The target here is the phage tail terminator protein from Rhodococcus, a member of a family that caps the tail tube once it has reached full length. The stretch modelled, which may be one domain of the protein, reads:

Target: MSQTTRSQLRTGLALHLAAAGLARYDESEKYPTGDDPVRPAVFLRAVMPDIPDTAVTISVIDDRRDRDAHNPDLYVRLRFRGAGRSVRAVDDPADAVFNHLHTFEPTADRQRWPGGVNVLTCFRTVSTESTPDTTGRYMRADTYRITLNPGD

The binder is a small helical protein of 76 residues, and this was its starting sequence:

Starting design: NARIDEVRRMKRELEKLDPRDYDVRHFSDLLEHILREFDADPELIRVEAQIMESLRRIFRRVVALARRRARERGDS

A model of the two together, with the target as the first chain:
Amino acid sequence: MSQTTRSQLRTGLALHLAAAGLARYDESEKYPTGDDPVRPAVFLRAVMPDIPDTAVTISVIDDRRDRDAHNPDLYVRLRFRGAGRSVRAVDDPADAVFNHLHTFEPTADRQRWPGGVNVLTCFRTVSTESTPDTTGRYMRADTYRITLNPGD
Amino acid sequence: NARIDEVRRMKRELEKLDPRDYDVRHFSDLLEHILREFDADPELIRVEAQIMESLRRIFRRVVALARRRARERGDS
């Protein structure tokens, strides 16, 4: 029974969001078709690239797998940026992701994300205020605790 | 910040329970993470009202389960 790696978790989450129509993900992380204000372009890194305007980065910021090997907790930061000078441009995609990912009940059914990532729960912990960058594009970071169920 | 103070109170109450209990461990870790994130950036980090409601529900459940399991073992 092998544990899910940080890379598997980031990729699985990216593919999961893309399948739900909440983001777009290309493994090359190149998005030549330009900006999509509804589906942020996914980057599996901590640093937000300059383009496209509508983007989300996925990074693992805390790894608690040493505390429970059976149902490990990993903390993932989703940093969103929206186009233009509208706070809704960042909040609407970030809130859509929240509505899809957040487990409101502790007994939620298991989920299987792409790449063999088995998730027991996904709980959004904190958010930053949505504040503009130097060019007026709003940015917001949401943190999610993901409880894995590597099982079979 | 009233919400963060509530998180601190929940964490203190969990410290009275069995630290080996599965639910106590996972929820204590969650609250500790929230407090660390807030301490790192208290001006920007927020715990939204709907998240506070979720934390309250989880807290009540975890306390009830941990106390029941302790009684079943004969612990007090």

Every structure and every verdict on binding below comes from computation; nothing was measured at the bench.

The starting design lay against the target with its second helix, its third helix and the loop between them. Three kinds of contact held it there. On helix 2, charged and polar residues met a polar stretch of the target: the binder's Arg25 and His26 reached target Asp68, Asp29 paired with target Arg64 and Arg67, Arg36 with Asp62, and Glu37 with Arg77. Between these, Leu30 and Ile34 covered target Phe123, Thr125 and Val126. On helix 3, Gln50, Ile51, Ser54, Leu55 and Ile58 gathered around target Phe98 and Phe123. In the loop, the backbones of Leu44 and Arg46 hydrogen-bonded to those of target Glu129 and Ser127, while Glu48 formed a salt bridge with target Arg124.

The first mutant was Glu37Leu, on helix 2. It was predicted to engage the target far less strongly than the starting design did. Glu37 had made a salt bridge with target Arg77 and a hydrogen bond to Thr143, while also resting against Val126. Leucine can offer only the greasy part of that, and the model no longer placed the binder with confidence. The likely reason is that Arg77 lost its charged partner. Glu37 stayed.

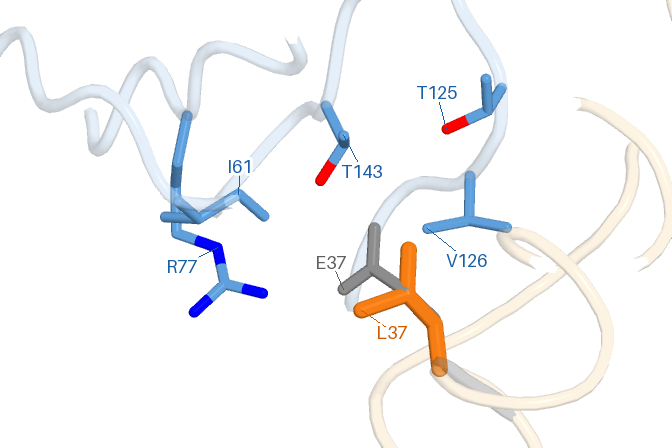
Glu37Leu laid onto the earlier design's pose, with the old side chain in gray, the new one in orange and target residues Arg77, Val126 and Thr143 among those in blue. Here and below, any dashes link polar atoms that lie close in one sampled model; some don't hold up in repeat predictions, and the text doesn't count them.

Next came Tyr22Ala, near the start of the same helix. This form of the binder was predicted to grip the target about as tightly as before. Tyr22 had packed against target Asn71 and hydrogen-bonded to it; Ala22 made no steady contact at all. Two neighboring contacts also went, Asp29 against Arg64 and Leu30 against Thr125. The tyrosine's contacts probably contributed little in this design. With no gain to carry forward, the starting design remained the current lead.

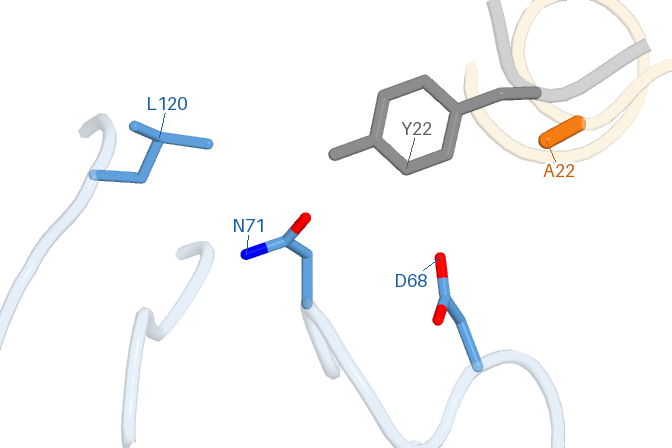
Tyr22Ala, shown with target residues Asp68, Asn71 and Leu120.

The third mutant, Ile51Arg, sat on helix 3. With this mutation introduced, the predicted affinity of the binder for the target fell sharply. Ile51 had been packed among target Phe98, Phe123 and Arg124, and with arginine there the model lost any confident placement. A positive charge put beside aromatic rings and the target's own Arg124 is a plausible cause. Ile51 was kept.

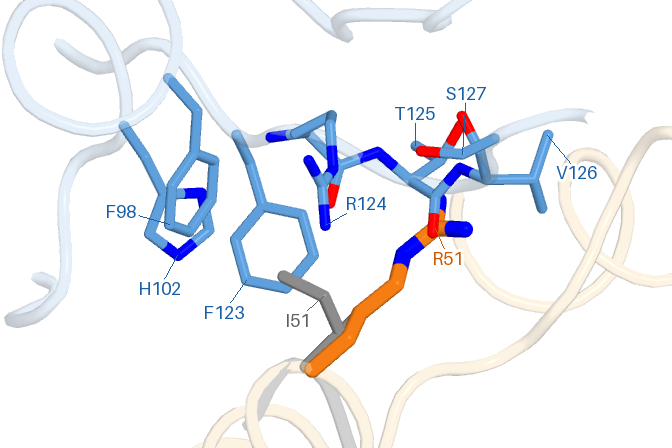
Ile51Arg laid onto the earlier design's pose, near target residues Phe98, Phe123 and Arg124.

Glu48Arg changed a loop residue facing that same target arginine. The mutant was classed, by prediction, as strongly affinity-reducing. Glu48 had formed a salt bridge with target Arg124. Arginine reverses the charge, so attraction would be expected to turn into repulsion, and again no reliable pose came out. Glu48 remained in the lead.

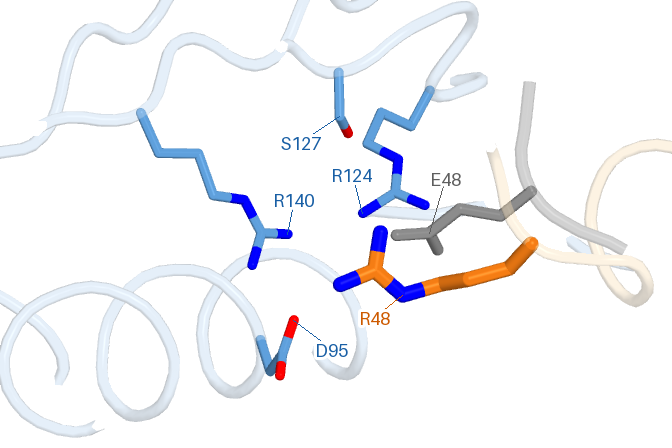
Glu48Arg laid onto the earlier design's pose, with target residues Asp95, Arg124, Ser127 and Arg140.

Leu30Met, in the middle of helix 2, exchanged one flexible nonpolar side chain for another. With it in place, the binder was predicted to match the current lead. Met30 covered the same three target residues as Leu30 had: Phe123, Thr125 and Arg145. Around it, His33 picked up Asp62 and Leu44 picked up Thr128, while His26 let go of Asn71. The two side chains are similar in size and character, which fits the level result. Leu30 was retained.

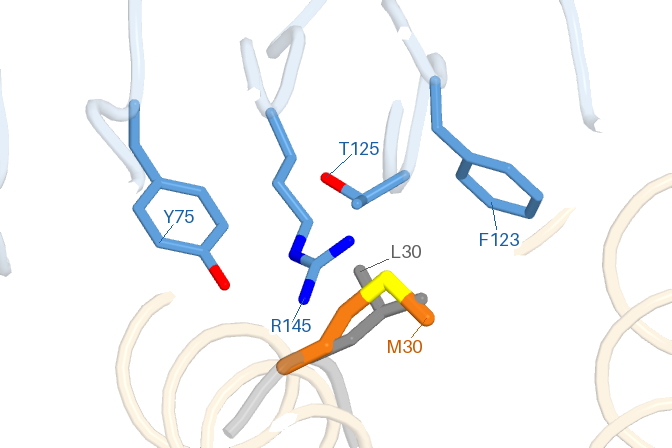
Leu30Met against target residues Phe123, Thr125 and Arg145, with Tyr75 nearby.

Leu30Phe tried an aromatic ring at the same position. This variant was predicted to engage the target far less strongly than the current lead did. Yet Phe30 still touched Phe123, Thr125 and Arg145, and the main change lay elsewhere, with Tyr22 moving from target Asn71 to Asp68 and His26 losing Asn71. The contacts do not account for so large a drop. The bulk of the ring may suit this spot poorly, but that is a guess. Leucine stayed.

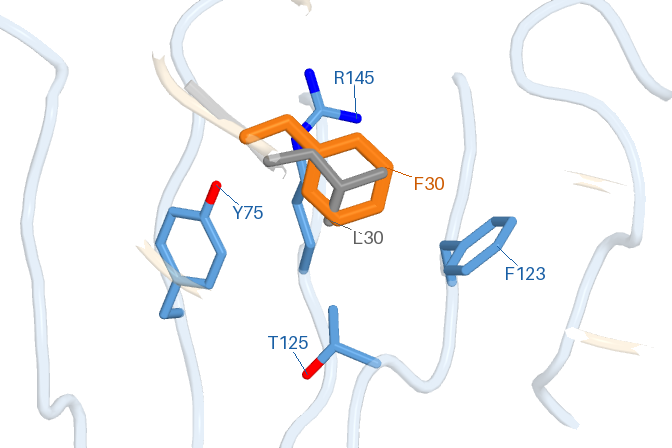
Leu30Phe against target residues Phe123, Thr125 and Arg145, with Tyr75 nearby.

Glu37Asp returned to the first position, this time keeping the negative charge. The mutant was predicted to grip the target far less tightly. Aspartate is one carbon shorter than glutamate, and the model could not settle on a pose for it. Charge alone was apparently not enough; the shorter side chain may fail to serve Arg77 and Thr143 as glutamate did. Glu37 was kept once more.

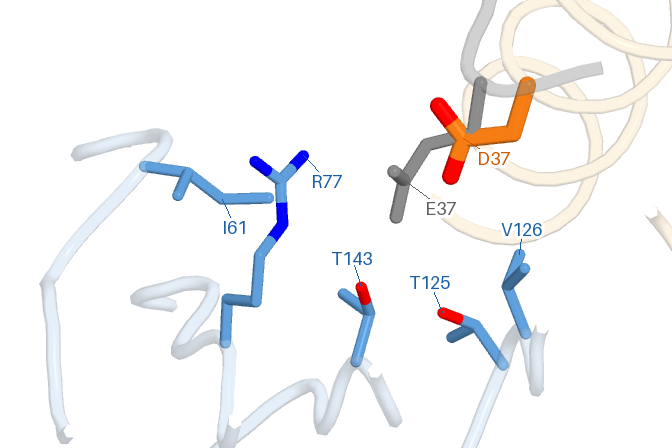
Glu37Asp laid onto the earlier design's pose, with target residues Arg77, Val126 and Thr143 among those drawn.

His26Lys altered the helix 2 residue facing target Asp68 and Asp73. With this mutation introduced, the predicted affinity of the binder for the target rose. His26 had hydrogen-bonded to both aspartates; Lys26 made salt bridges with both and added a hydrogen bond to the backbone of Asn71. Residue 26 also kept its own backbone hydrogen bond to Arg145. Some contacts were lost nearby, including the salt bridge between the binder's Asp29 and target Arg64. A full positive charge facing two negative ones probably explains the gain. His26Lys was carried forward, and the design bearing it became the current lead.

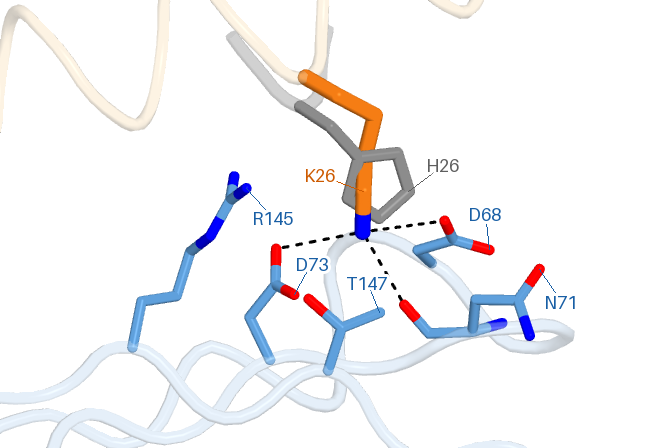
His26Lys, shown with target residues Asp68, Asn71, Asp73, Arg145 and Thr147.

Glu37Tyr, built on that new lead, put a large aromatic side chain opposite target Arg77. By prediction it was classed as affinity-reducing. Tyr37 packed against target Ile61, but the salt bridge with Arg77 and the contacts with Val126 and Thr143 were gone. New contacts to Phe104 from the binder's Ser54 and Arg57 evidently did not make up for this. As with leucine, the missing negative charge is the likely cost. The lead kept Glu37.

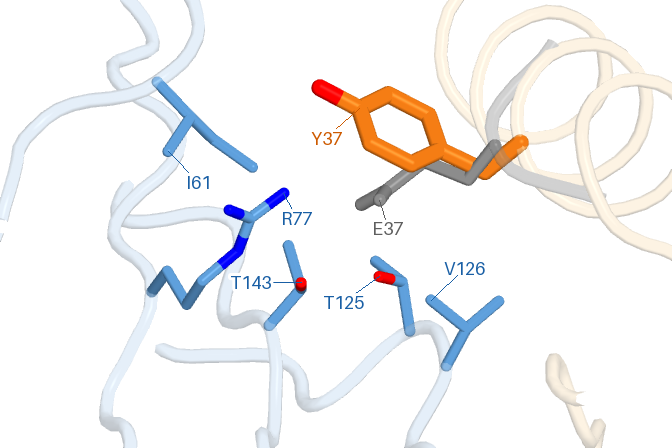
Glu37Tyr, shown with target residues Ile61, Arg77, Val126 and Thr143.

Lys26Arg swapped one positive side chain for another. With it in place, the binder was predicted to underperform the current lead. Arg26 held its salt bridge with target Asp73 but lost the one with Asp68, and it came close to Arg145, a like charge. It did gain a hydrogen bond to Thr147, and Asp29 recovered its salt bridge with Arg64. The lost partner and the nearby positive charge together offer a reasonable explanation. Lys26 stayed.

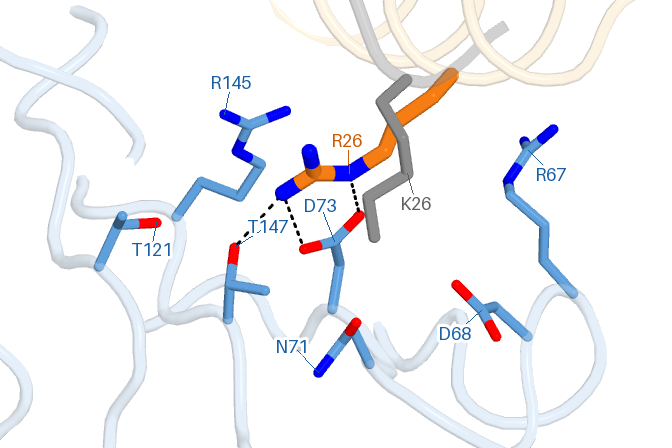
Lys26Arg, shown with target residues Asp68, Asp73, Arg145 and Thr147 among others.

The next mutant combined Leu30Met + Gln50Arg, one mutation on helix 2 and one on helix 3. It was predicted to engage the target more strongly than the current lead did. Met30 touched Phe123 and Arg145 as Leu30 had, and Thr125 as well. Arg50 packed on target Phe98, just as Gln50 had. Elsewhere, Glu32 formed a salt bridge with target Arg64, and Ser54 exchanged a hydrogen bond to His102 for packing on Phe104. Because the two mutations arrived together, the gain cannot be assigned to either. Both were carried forward.

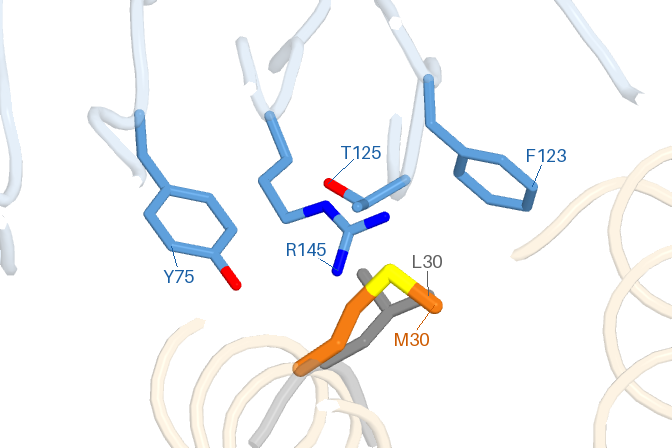
Leu30Met, one of the pair of mutations, against target residues Phe123, Thr125 and Arg145.

Met30Leu + Leu44Gln reversed the first of those mutations and placed a polar side chain in the loop. This form was predicted to grip the target about as tightly as the current lead. Leu30 dropped the contact with Thr125, while Gln44 preserved the backbone-to-backbone hydrogen bond with target Glu129. That bond does not depend on the side chain, which may be why the loop change was tolerated, though the pair was only tested together. The lead kept Met30 and Leu44.

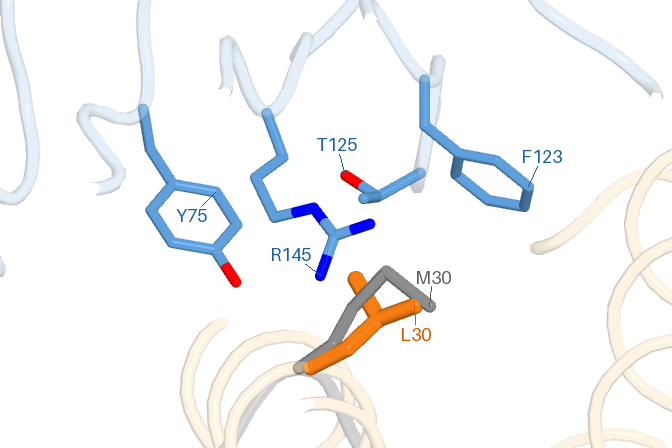
Met30Leu, one of the pair of mutations, against target residues Phe123, Thr125 and Arg145.

Ile51His brought a polar ring to the helix 3 position beside target Phe98. With this mutation introduced, the predicted affinity of the binder for the target fell steeply. On paper the contacts looked generous: His51 packed on Phe98 and Arg124 and hydrogen-bonded to Arg124's side chain and backbone. It gave up Phe123, and Glu32 lost its salt bridge with Arg64. Placing a polar group in a largely nonpolar spot may cost more than those hydrogen bonds return. Ile51 held its place.

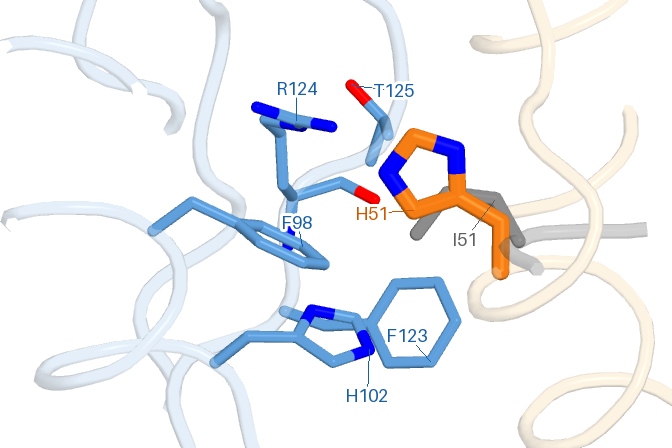
Ile51His, shown with target residues Phe98, Phe123 and Arg124 among others.

Ile51Pro tested a compact nonpolar residue at that position. By prediction the mutant was classed as affinity-enhancing. Pro51 packed on target Phe98 and Arg124, also without touching Phe123. Nearby, Arg50 hydrogen-bonded to Asn99 and Ser54 to His102. Proline keeps the position nonpolar, which may be part of why it fared so differently from arginine and histidine, although this does not explain why it surpassed isoleucine. Ile51Pro was carried forward into a new lead.

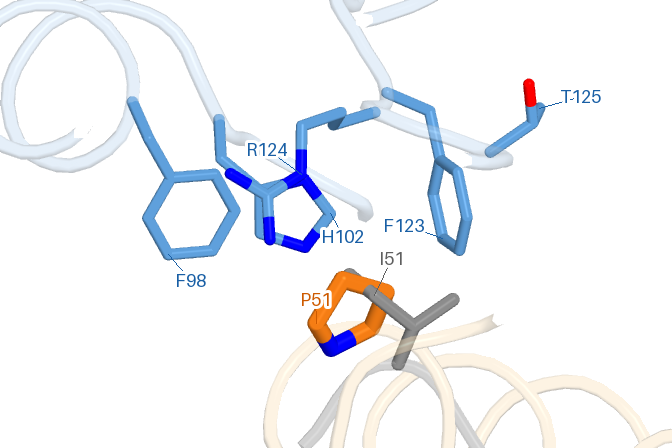
Ile51Pro, shown with target residues Phe98, His102, Phe123 and Arg124 among others.

Lys26Asn + Ile45Glu changed helix 2 and the loop at once. With both in place, the binder was predicted to fall far short of the current lead. Lys26 had bridged Asp68 and Asp73, and Ile45 had packed on target Val126. Asparagine carries no charge, and glutamate puts one where a nonpolar side chain had been. Either could have done the harm, and with no confident pose for the mutant, their shares cannot be separated. Neither was kept.

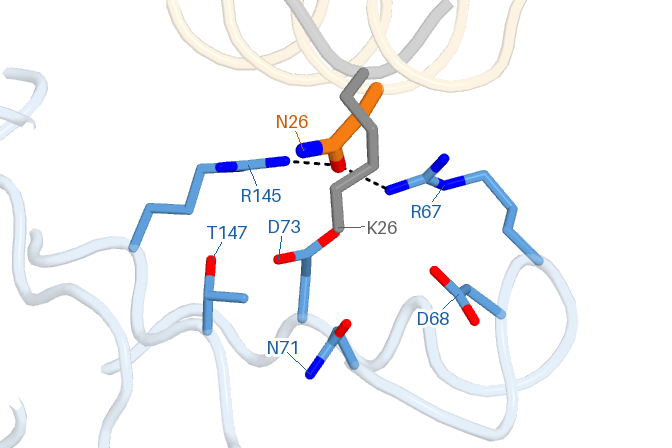
Lys26Asn, one of the pair of mutations, with target residues Asp68, Asn71 and Asp73 among those drawn.

Lys26Leu removed the charge at position 26 on its own. This variant was predicted to engage the target far less strongly than the current lead did. Leu26 made only slight contact with target Arg67, Asp73 and Arg145, and both salt bridges disappeared. Hydrogen bonds from the binder's Arg25 and Asp29 to this region were lost too. A nonpolar side chain has little to offer two aspartates, which probably accounts for much of the fall. Lys26 remained.

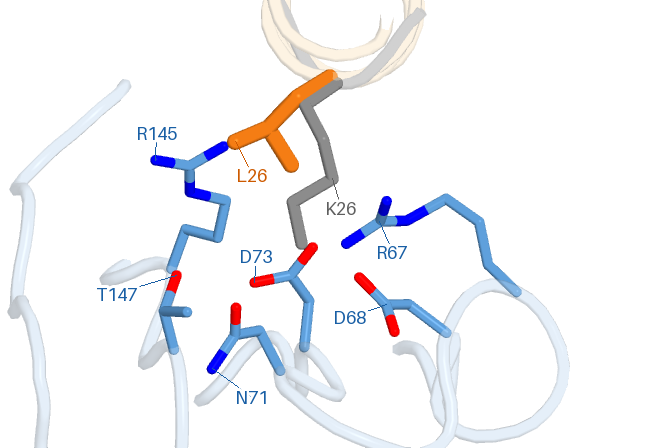
Lys26Leu, shown with target residues Asp68, Asp73 and Arg145 among others.

That leaves the Ile51Pro design as the overall best. It differs from the start by His26Lys, Leu30Met, Gln50Arg and Ile51Pro, is placed confidently by the model, and is predicted to bind far more strongly than the starting design.

Final design: NARIDEVRRMKRELEKLDPRDYDVRKFSDMLEHILREFDADPELIRVEARPMESLRRIFRRVVALARRRARERGDS

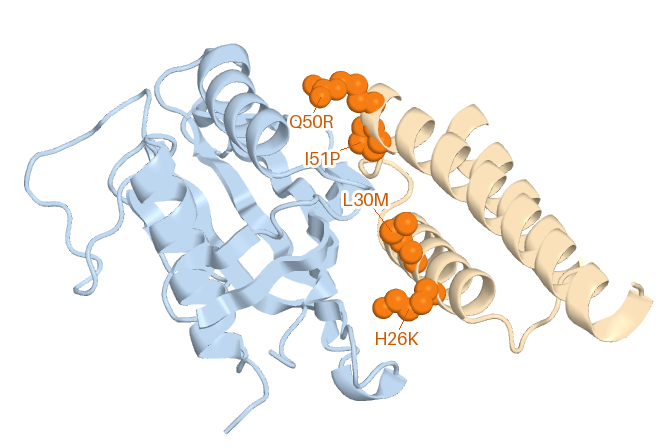
The whole final complex, with the target in pale blue, the binder in pale orange and the side chains that differ from the start as orange spheres.

What does this target want from a binder? On helix 2, the predictions favor a lysine at position 26, where it can pair with both Asp68 and Asp73. Arginine was a weaker substitute and leucine a poor one. They also favor glutamate at 37, facing Arg77 and Thr143: leucine, tyrosine and even the shorter aspartate all lost ground. Between them, position 30 suits a flexible nonpolar side chain, leucine or methionine, over Phe123; phenylalanine is best avoided there.

On helix 3, position 51 should stay nonpolar beside Phe98, with proline favored over isoleucine and both arginine and histidine to be avoided. Arginine at 50 is compatible with a strong design, but its own contribution was never isolated. In the loop, a negative side chain at 48 suits Arg124, and a positive one does not. Ile45 covers Val126 in the final model, though its importance remains untested on its own. Tyr22 appeared dispensable in the starting design; whether that still holds now that it contacts Asp68 is an open question.